# Changing a minibinder against the Acinetobacter bleomycin resistance protein

The target is the bleomycin resistance protein from Acinetobacter.

Target sequence: MTNYIAANLPAIDFAQTIAFYQQLGFAVHFQSDQWLILQNDQSVDGTLEIEFFPYPNLDSKQSYFSASVWVQDLDTLNTLYTSWSTLDWSNFADPTRITEIEQMGQLHIFNVIDVNGSLLRCMSLS

Starting binder sequence: MTPYEETLRNINIMIKIMKDGRAELEDQDDKDYVLELINDLKQHRKELKQGYDVKDIELLFKETADKFFHTLFVVEKRNQ

Folding the sequences together gives this model.
Amino acid sequence: MTNYIAANLPAIDFAQTIAFYQQLGFAVHFQSDQWLILQNDQSVDGTLEIEFFPYPNLDSKQSYFSASVWVQDLDTLNTLYTSWSTLDWSNFADPTRITEIEQMGQLHIFNVIDVNGSLLRCMSLS
Amino acid sequence: MTPYEETLRNINIMIKIMKDGRAELEDQDDKDYVLELINDLKQHRKELKQGYDVKDIELLFKETADKFFHTLFVVEKRNQ
């Protein structure tokens, strides 16, 4: 599996999930009743892809779902962070948030919590 | 830097990150699991040096690293 971000995450409601991720530059690539694929080719070079399955009974505040987003270098990570952190996060419903970039040794990381409570770990090792 | 050299560098960096992270964990089962992940990375490094396809090793590296960061996430949720 060479495209690592192809995460399979829960969505309480596809319309709500689409609305949140569209603010992050994603667009609907495919949608059926049971399967949603979003793609972002605007925020970094290449395409980020996330897949969703329906989970209407999920408690978004108690979710343990997560995925890793690996980017090629710190410059790319900073570009992604700037694109997303300049949005008005106060307009997004709980539990959404974005953290600051932090460093763990030579790893740089920031996190996004999406509308379903899923954690996106956005990371670079350069 | 060649893809081989970069992958080797990244594995070595991640081993150090995992060792440091393991030292901060309080639960012995969590510590044992992270040690298993460290050993998985050491095995990936060995396979890389033995001439396994670099793209295959990159995938294994990312999968092992994802398990580590997911463990940290689960631990944080348990501790609030």
């Amino acid at each position: 599996m060479t495209n690592y971000i192809a995460a399979n995450l829960p969505a309480i409601d596809f319309a709500q999930t689409i609305a949140f991720y569209q603010q992050l530059g994603f667009a609907v690539h495919f949608q059926s009743d049971q399967w949603l694929i979003l793609q972002n080719d605007q925020s970094v070079d290449g395409t980020l892809e996330i897949e969703f399955f329906p989970y209407p009974n999920l408690d978004s505040k108690q979710s343990y779902f997560s995925a890793s987003v690996w980017v090629q270098d710190l410059d790319t990570l900073n570009t992604l962070y700037t694109s997303w952190s300049t949005l008005d996060w106060s307009n997004f419903a709980d539990p959404t948030r974005i953290t600051e970039i932090e460093q763990m040794g030579q790893l740089h990381i920031f996190n996004v919590i999406d509308v379903n409570g899923s954690l996106l770990r956005c990371m670079s090792l350069s | 830097m060649t893809p081989y050299e970069e992958t080797l560098r990244n594995i070595n960096i991640m081993i150090k990150i995992m060792k440091d992270g393991r030292a901060e964990l309080e639960d012995q089962d969590d510590k044992d699991y992270v040690l298993e992940l460290i050993n998985d990375l050491k095995q990936h490094r060995k396979e890389l040096k033995q001439g396994y396809d670099v793209k295959d090793i990159e995938l294994l590296f990312k999968e092992t690293a994802d398990k580590f960061f997911h463990t940290l996430f689960v631990v944080e949720k348990r501790n609030q």

All structures and binding effects here are computational predictions, with nothing measured in the laboratory.

## Round 1: Glu63Lys, Ala65Val and His70Phe

With Glu63Lys, Ala65Val and His70Phe in helix 3, predicted affinity falls far below that of the starting binder, which is the template until a variant outperforms it. In the template, Ala65 rests against target Trp70 and His70 hydrogen-bonds to target Ser66, while Glu63 has no regular partner. The variant cannot be placed reliably on the target. Valine may crowd the tryptophan, and phenylalanine cannot form the hydrogen bond, but the effects are not separable.

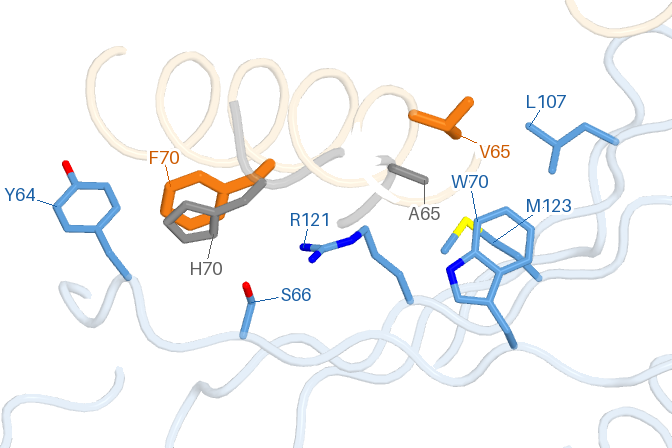
Binder changes His70Phe and Ala65Val near target Ser66, Trp70 and Arg121, with old side chains in gray, new ones in orange and target residues in blue. In every panel, a dashed line is a polar contact in that particular model; some don't hold up in repeat predictions, and the text doesn't count them.

## Round 2: His70Arg and Leu72Met

The helix 3 pair His70Arg and Leu72Met underperforms the template in silico by a wide margin. Binder Leu72 only grazes target Met104, whereas His70 bonds to target Ser66. Arginine can donate hydrogen bonds, but it is longer and might be repelled by nearby target Arg121. That remains a guess, since no dependable binding arrangement emerges.

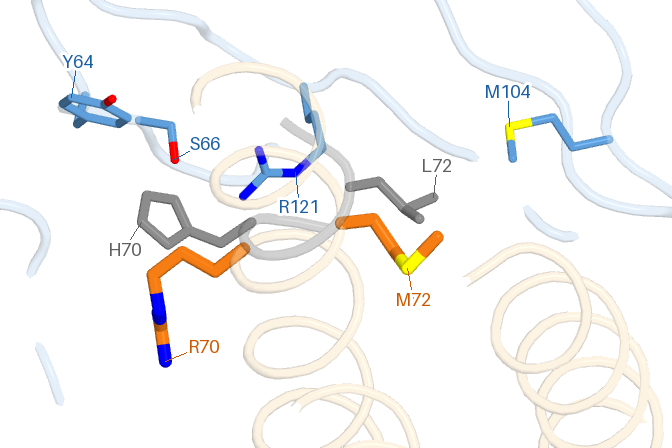
His70Arg and Leu72Met on the binder, with target Tyr64, Ser66, Met104 and Arg121.

## Round 3: Lys62Arg, Phe69Tyr and Lys77Leu

Combining Lys62Arg, Phe69Tyr and Lys77Leu makes predicted affinity fall steeply. All lie on the contact face of helix 3. Binder Lys62 leans on target Tyr4 and Trp70, and Phe69 nestles among target Trp70, Met104, Leu107, Arg121 and Met123. Binder Lys77 lies against target Tyr64 and gives the backbone of target Ser63 a hydrogen bond, which a leucine side chain cannot supply. The variant's placement is uncertain, and no single change can be blamed.

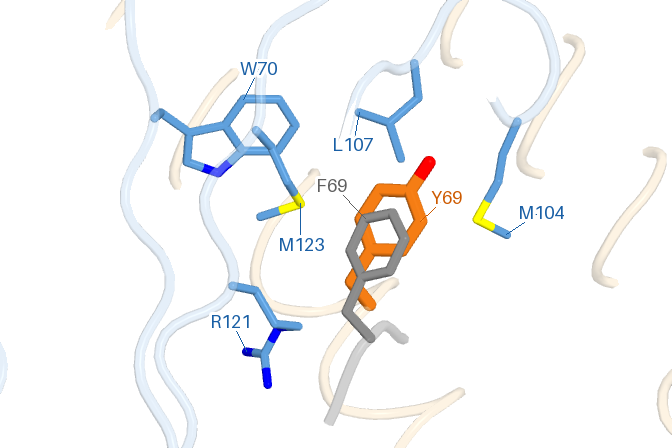
Binder Phe69Tyr among target Trp70, Met104, Leu107, Arg121 and Met123.

## Round 4: Phe69Trp

Phe69Trp alone greatly underperforms in silico. The binder's phenylalanine occupies a largely hydrophobic patch on the target's strands, and with tryptophan there the complex has no trustworthy geometry. The larger double ring probably does not fit, although it is also aromatic. The starting binder remains the template.

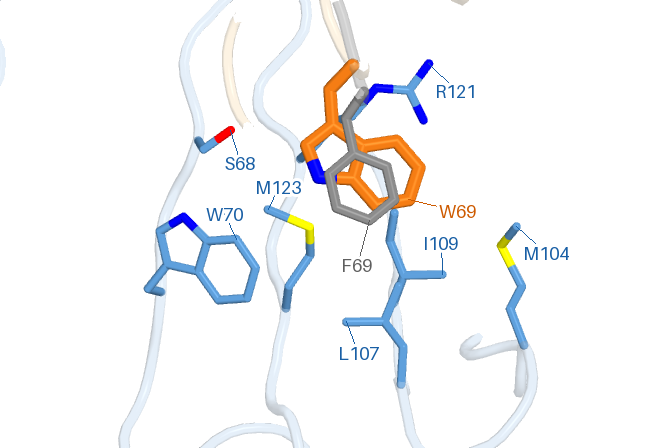
Binder Phe69Trp beside target Trp70, Met104, Leu107, Ile109, Arg121 and Met123.

## Round 5: Lys62Met

With Lys62Met, predicted affinity rises, and the change joins the template. Methionine at this helix 3 position touches target Tyr4 and Trp70, just as lysine does, and binder Asp66 now also fits against target Ser68. A plausible explanation is that methionine offers the aromatic rings a similarly long, flexible chain without the cost of partly burying a charge.

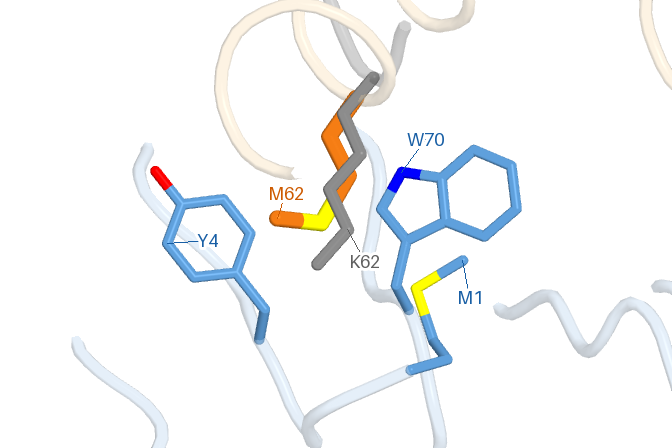
Lys62Met on the binder, next to target Met1, Tyr4 and Trp70.

## Round 6: Ile17Thr

Ile17Thr, in helix 1, underperforms the new template in silico. Threonine keeps isoleucine's contact with target Met104. However, binder Phe69 loses touch with that methionine, and binder Arg9 loses its hydrogen bond to the backbone of target Leu125. A smaller, more polar side chain may be a poorer match for this greasy surface.

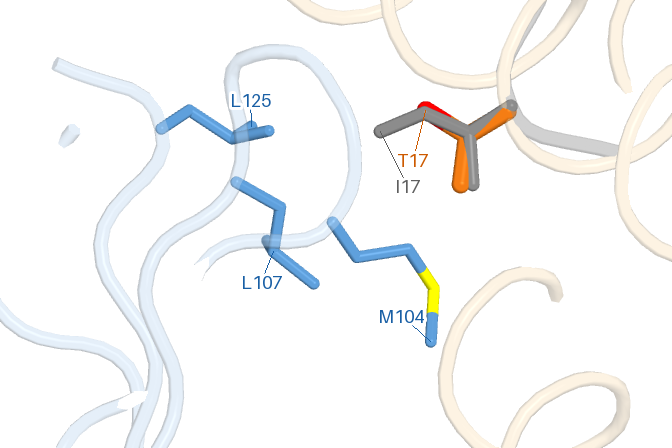
Binder Ile17Thr with target Met104, Leu107 and Leu125.

## Round 7: Lys67Leu and Phe73Tyr

Together, Lys67Leu and Phe73Tyr outperform the template in silico, and both helix 3 changes are carried forward. Neither lysine nor leucine at binder position 67 makes a lasting target contact. Binder Tyr73 covers target Tyr64, Ser66 and Leu119, as the phenylalanine does, so the contacts do not explain the gain. The hydroxyl might suit these partly polar surroundings, or leucine might steady the helix.

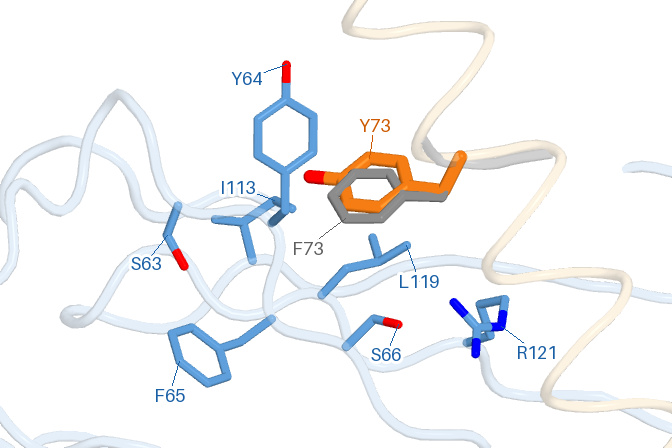
Binder Phe73Tyr near target Tyr64, Phe65, Ser66, Ile113 and Leu119.

## Round 8: Arg78Asn

After Arg78Asn, near the end of helix 3, predicted affinity falls sharply. The arginine only brushes target Tyr64, while asparagine hydrogen-bonds to it. Meanwhile, binder Asp66 loses its snug fit against target Ser68. These differences hardly account for so large a drop, though asparagine's weak preference for helices may contribute. A new hydrogen bond does not guarantee a better prediction.

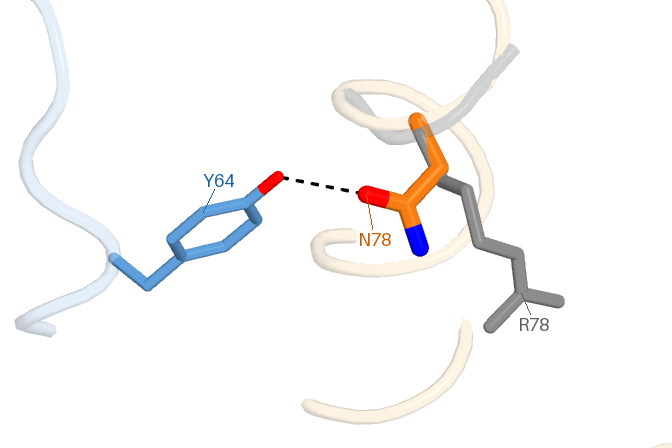
Arg78Asn on the binder, beside target Tyr64.

## Round 9: Glu6Thr

The Glu6Thr variant heavily underperforms in silico. In helix 1 of the template, Glu6 hydrogen-bonds to the backbone of target Met1, whereas threonine finds no consistent partner. Binder Glu58 and Phe61 also part from target Met1, and binder Met62 from target Tyr4. Glutamate seems to help hold the target's N-terminus against the binder, and threonine is probably too short to do so.

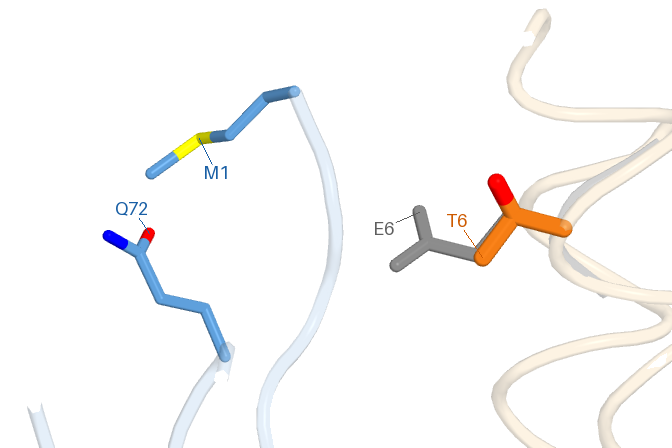
Binder Glu6Thr with target Met1 and Gln72.

## Round 10: Glu6Gln, Asn10Ser and Ile17Arg

When helix 1 takes Glu6Gln, Asn10Ser and Ile17Arg, predicted affinity falls. The binder shifts on the target. Its positions 6 and 10 trade target Met1 and Leu125 for target Gln106, with Gln6 resting against it and Ser10 hydrogen-bonding to its backbone. Binder Arg17 still meets target Met104 and adds a salt bridge to target Glu102.

Binder Ile13 and Met14 move from target Gln106 and Leu125 onto Met104, binder Phe61 gains target Leu107, and binder Arg9 loses its backbone bond to target Leu125. The new contacts apparently do not repay those given up.

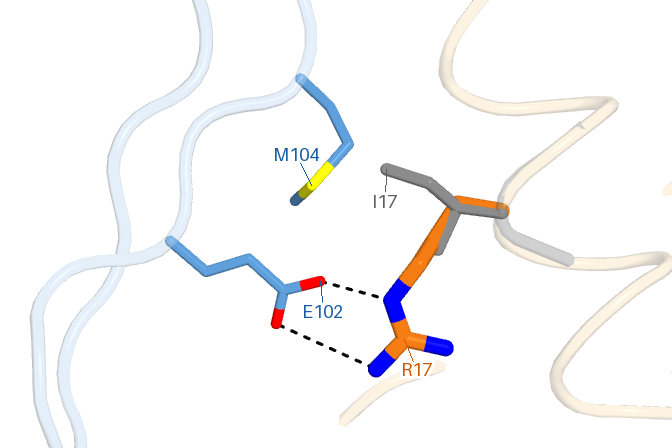
Binder Ile17Arg near target Glu102 and Met104, with the old binder superimposed on the new pose.

## Round 11: Glu6Asp, Arg9Tyr and Phe69Met

Glu6Asp, Arg9Tyr and Phe69Met bring a large fall in predicted affinity. Binder Asp6 keeps the charge but loses the bond to target Met1, suggesting that reach matters. Binder Tyr9 hydrogen-bonds to target Gln106 in place of the Leu125 backbone.

Met69 retains the template's contacts with target Met104, Leu107, Arg121 and Met123, and binder Ile17 and Leu72 gain contact with target Leu107 and Met104, respectively. Yet binder Asp66, now bonded to target Trp70, loses its salt bridge to target Arg121, along with its backbone bond and close fit to target Ser68. Any of the changes could be responsible.

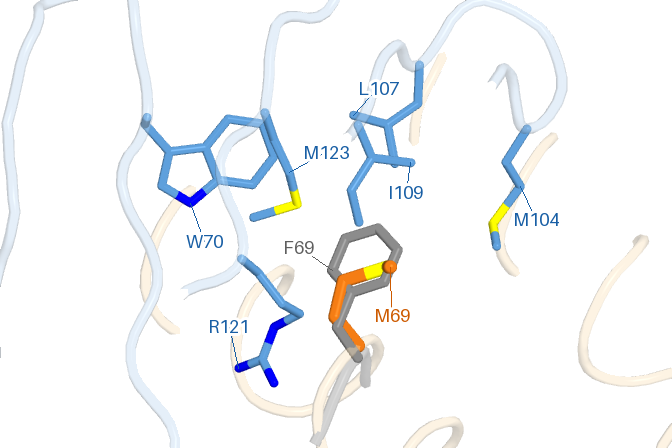
Binder Phe69Met amid target Trp70, Met104, Leu107, Arg121 and Met123.

## Round 12: Thr7Leu and Asp20Glu

A variant with Thr7Leu and Asp20Glu underperforms in silico. Neither helix 1 position engages the target consistently, before or after. Even so, binder Glu58 and Met62 lose contact with target Met1. The effect is presumably indirect, perhaps through how the binder's helices sit together.

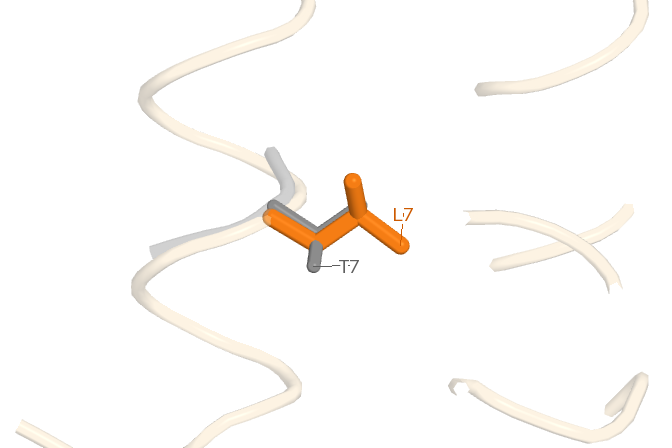
Thr7Leu on the binder, with no target residue near enough to draw.

## Round 13: Asn10Val

Asn10Val sends predicted affinity far below the template's. Binder Asn10, in helix 1, lies against target Leu125, so a hydrophobic replacement might look natural, but the valine variant has no convincing placement. Valine branches close to the backbone and lacks asparagine's polar amide, and either feature could disturb the local fit.

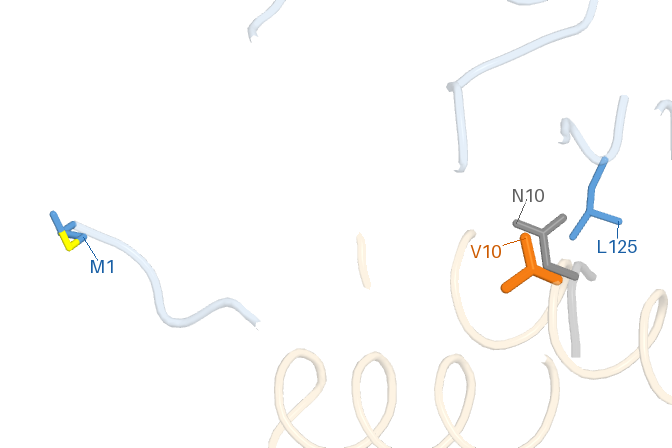
Binder Asn10Val alongside target Met1 and Leu125.

## Round 14: Ile17Leu, Lys55Glu and Leu59Phe

With Ile17Leu, Lys55Glu and Leu59Phe, the binder outperforms the template in silico, and all three changes are kept. Leu17 in helix 1 still meets target Met104, and Phe59 in helix 3 still meets target Tyr4. Binder position 55 has no persistent target contact in either form.

Binder Glu58 loses target Met1 and binder Phe69 loses target Met104, so added contacts are not the explanation. Ring-to-ring packing at position 59, a better shape at 17 or the reversed charge at 55 might each help.

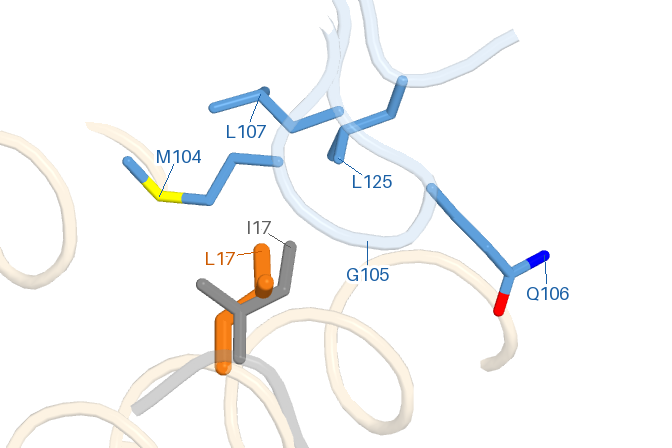
Binder Ile17Leu with target Met104, Gly105, Gln106, Leu107 and Leu125.

## Round 15: Met14His

Met14His, in helix 1, substantially underperforms the updated template in silico. Methionine only skims target Trp70 and Leu125, while histidine presses against that tryptophan. Binder Leu17 gains target Leu107, but Phe59, Ala65 and Asp66 in helix 3 lose their packing against target Tyr4, Trp70 and Ser68, respectively. The rigid, polar ring may make its own contact at the expense of helix 3.

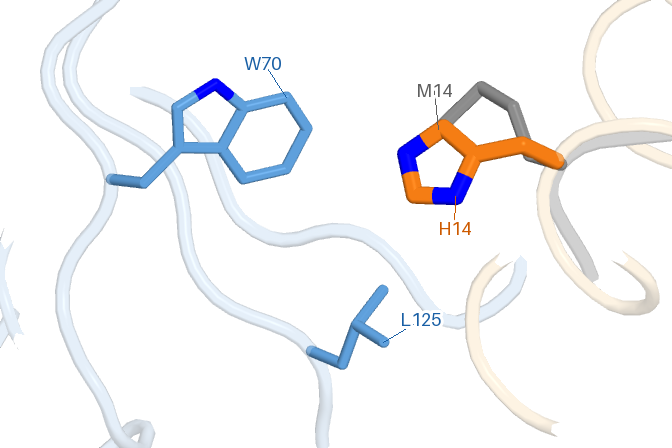
Met14His on the binder, near target Trp70 and Leu125.

## Round 16: Phe59Lys and Val74Ile

Phe59Lys and Val74Ile together cause a steep fall in predicted affinity. Toward opposite ends of the template's helix 3, Phe59 contacts target Tyr4 and Val74 contacts target Tyr64. Lysine replaces a ring with a charged chain, and isoleucine adds bulk. Either could spoil the fit against a tyrosine, but the modelled complex is too uncertain to say which.

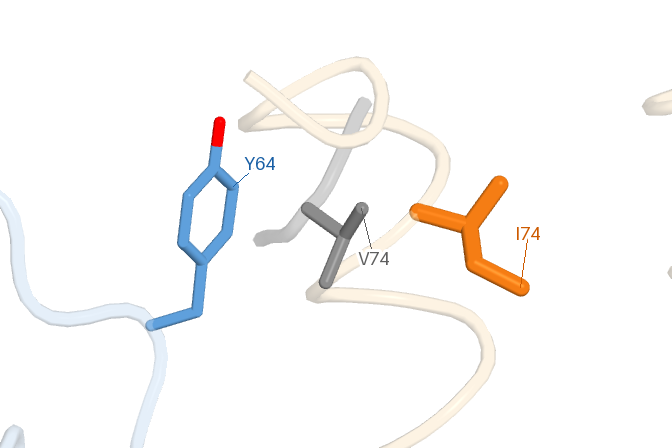
Binder Val74Ile beside target Tyr64, with the variant superimposed on the earlier design's pose.

## Round 17: Glu6Met

Glu6Met underperforms the template in silico. The binder's glutamate both lies against target Met1 and hydrogen-bonds to its backbone, whereas methionine makes only glancing contact. Binder Met14 settles onto target Trp70, apparently without compensating. Taken with the threonine, glutamine and aspartate variants, this suggests that position 6 needs both glutamate's length and its carboxylate.

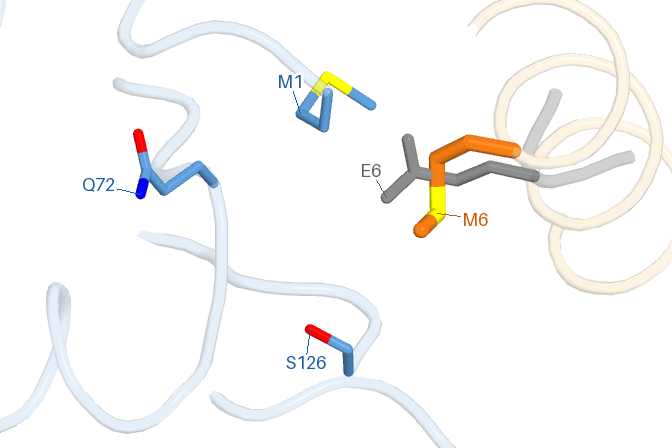
Binder Glu6Met with target Met1, Gln72 and Ser126.

## Round 18: His70Leu

With His70Leu alone, predicted affinity falls a long way. Leucine cannot keep histidine's hydrogen bond to target Ser66 and scarcely reaches that serine or target Arg121. One helical turn away, binder Asp66 gains a bond to target Trp70 but loses its salt bridge to target Arg121, plus its backbone bond and packing with target Ser68. Histidine appears to support a polar network extending beyond its own contact.

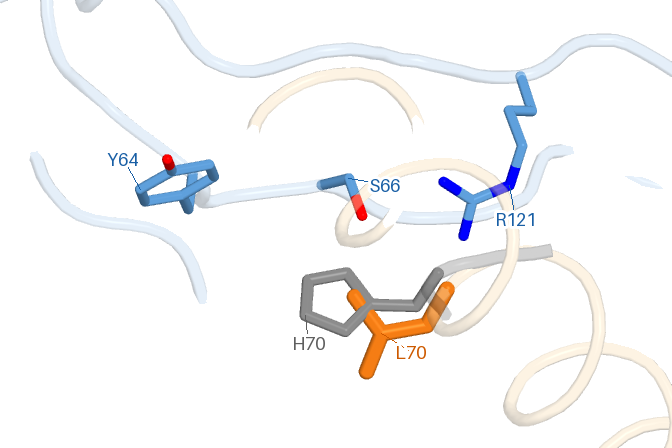
His70Leu on the binder, next to target Tyr64, Ser66 and Arg121.

## Round 19: Asp66Ser and His70Gln

The combination of Asp66Ser and His70Gln underperforms in silico, leaving the template as it is. Binder Gln70 hydrogen-bonds to target Ser66, Arg121 and the Tyr64 backbone. The binder's new serine bonds to target Ser68 and Trp70, but lacks aspartate's salt bridge to target Arg121 and its backbone bond and close fit to target Ser68. The neutral hydrogen bonds seem unable to replace the original charged network.

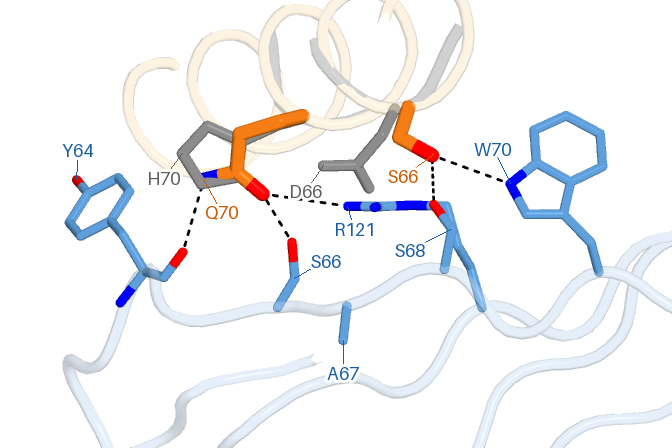
Binder Asp66Ser and His70Gln with target Tyr64, Ser66, Ser68, Trp70 and Arg121.

## The resulting design

The best design is the template from round 14, which far outperforms the starting binder in silico and has a confidently predicted interface. It carries Ile17Leu, Lys55Glu, Leu59Phe, Lys62Met, Lys67Leu and Phe73Tyr. Of these, only Lys62Met is shown to raise predicted affinity on its own.

Final binder sequence: MTPYEETLRNINIMIKLMKDGRAELEDQDDKDYVLELINDLKQHRKELKQGYDVEDIEFLFMETADLFFHTLYVVEKRNQ

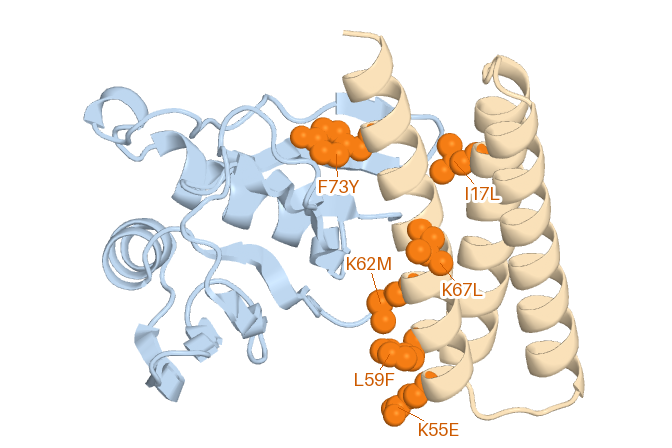
The whole final complex, with the target in pale blue, the binder in pale orange and side chains that differ from the start as orange spheres.

## What this target wants from a binder

The predictions favor an interface carried mainly by binder helix 3. At its center, they favor Phe69 against target Leu107, Arg121 and Met123. Beside it they favor a polar pair, with Asp66 bonding to target Ser68 and Arg121, and His70 to target Ser66.

Toward target Tyr4 and Trp70, the preferred binder side chains are nonpolar: methionine at 62, accompanied in the best design by Phe59, Phe61 and a small Ala65. At the other end, binder Tyr73, Val74 and Lys77 gather around target Tyr64. On helix 1, the predictions favor Glu6 for the backbone of target Met1, Asn10 against target Leu125, and an aliphatic residue at 17 for target Met104.

They disfavor enlarging binder Phe69 to tryptophan, making position 70 hydrophobic, replacing Glu6, or putting valine at 10 or threonine at 17. Even the lightly engaged Met14 and Arg78 do far better in silico than their tested replacements. Overall, the predictions favor refining side chains while keeping the central contacts, and they disfavor new contacts that displace established ones.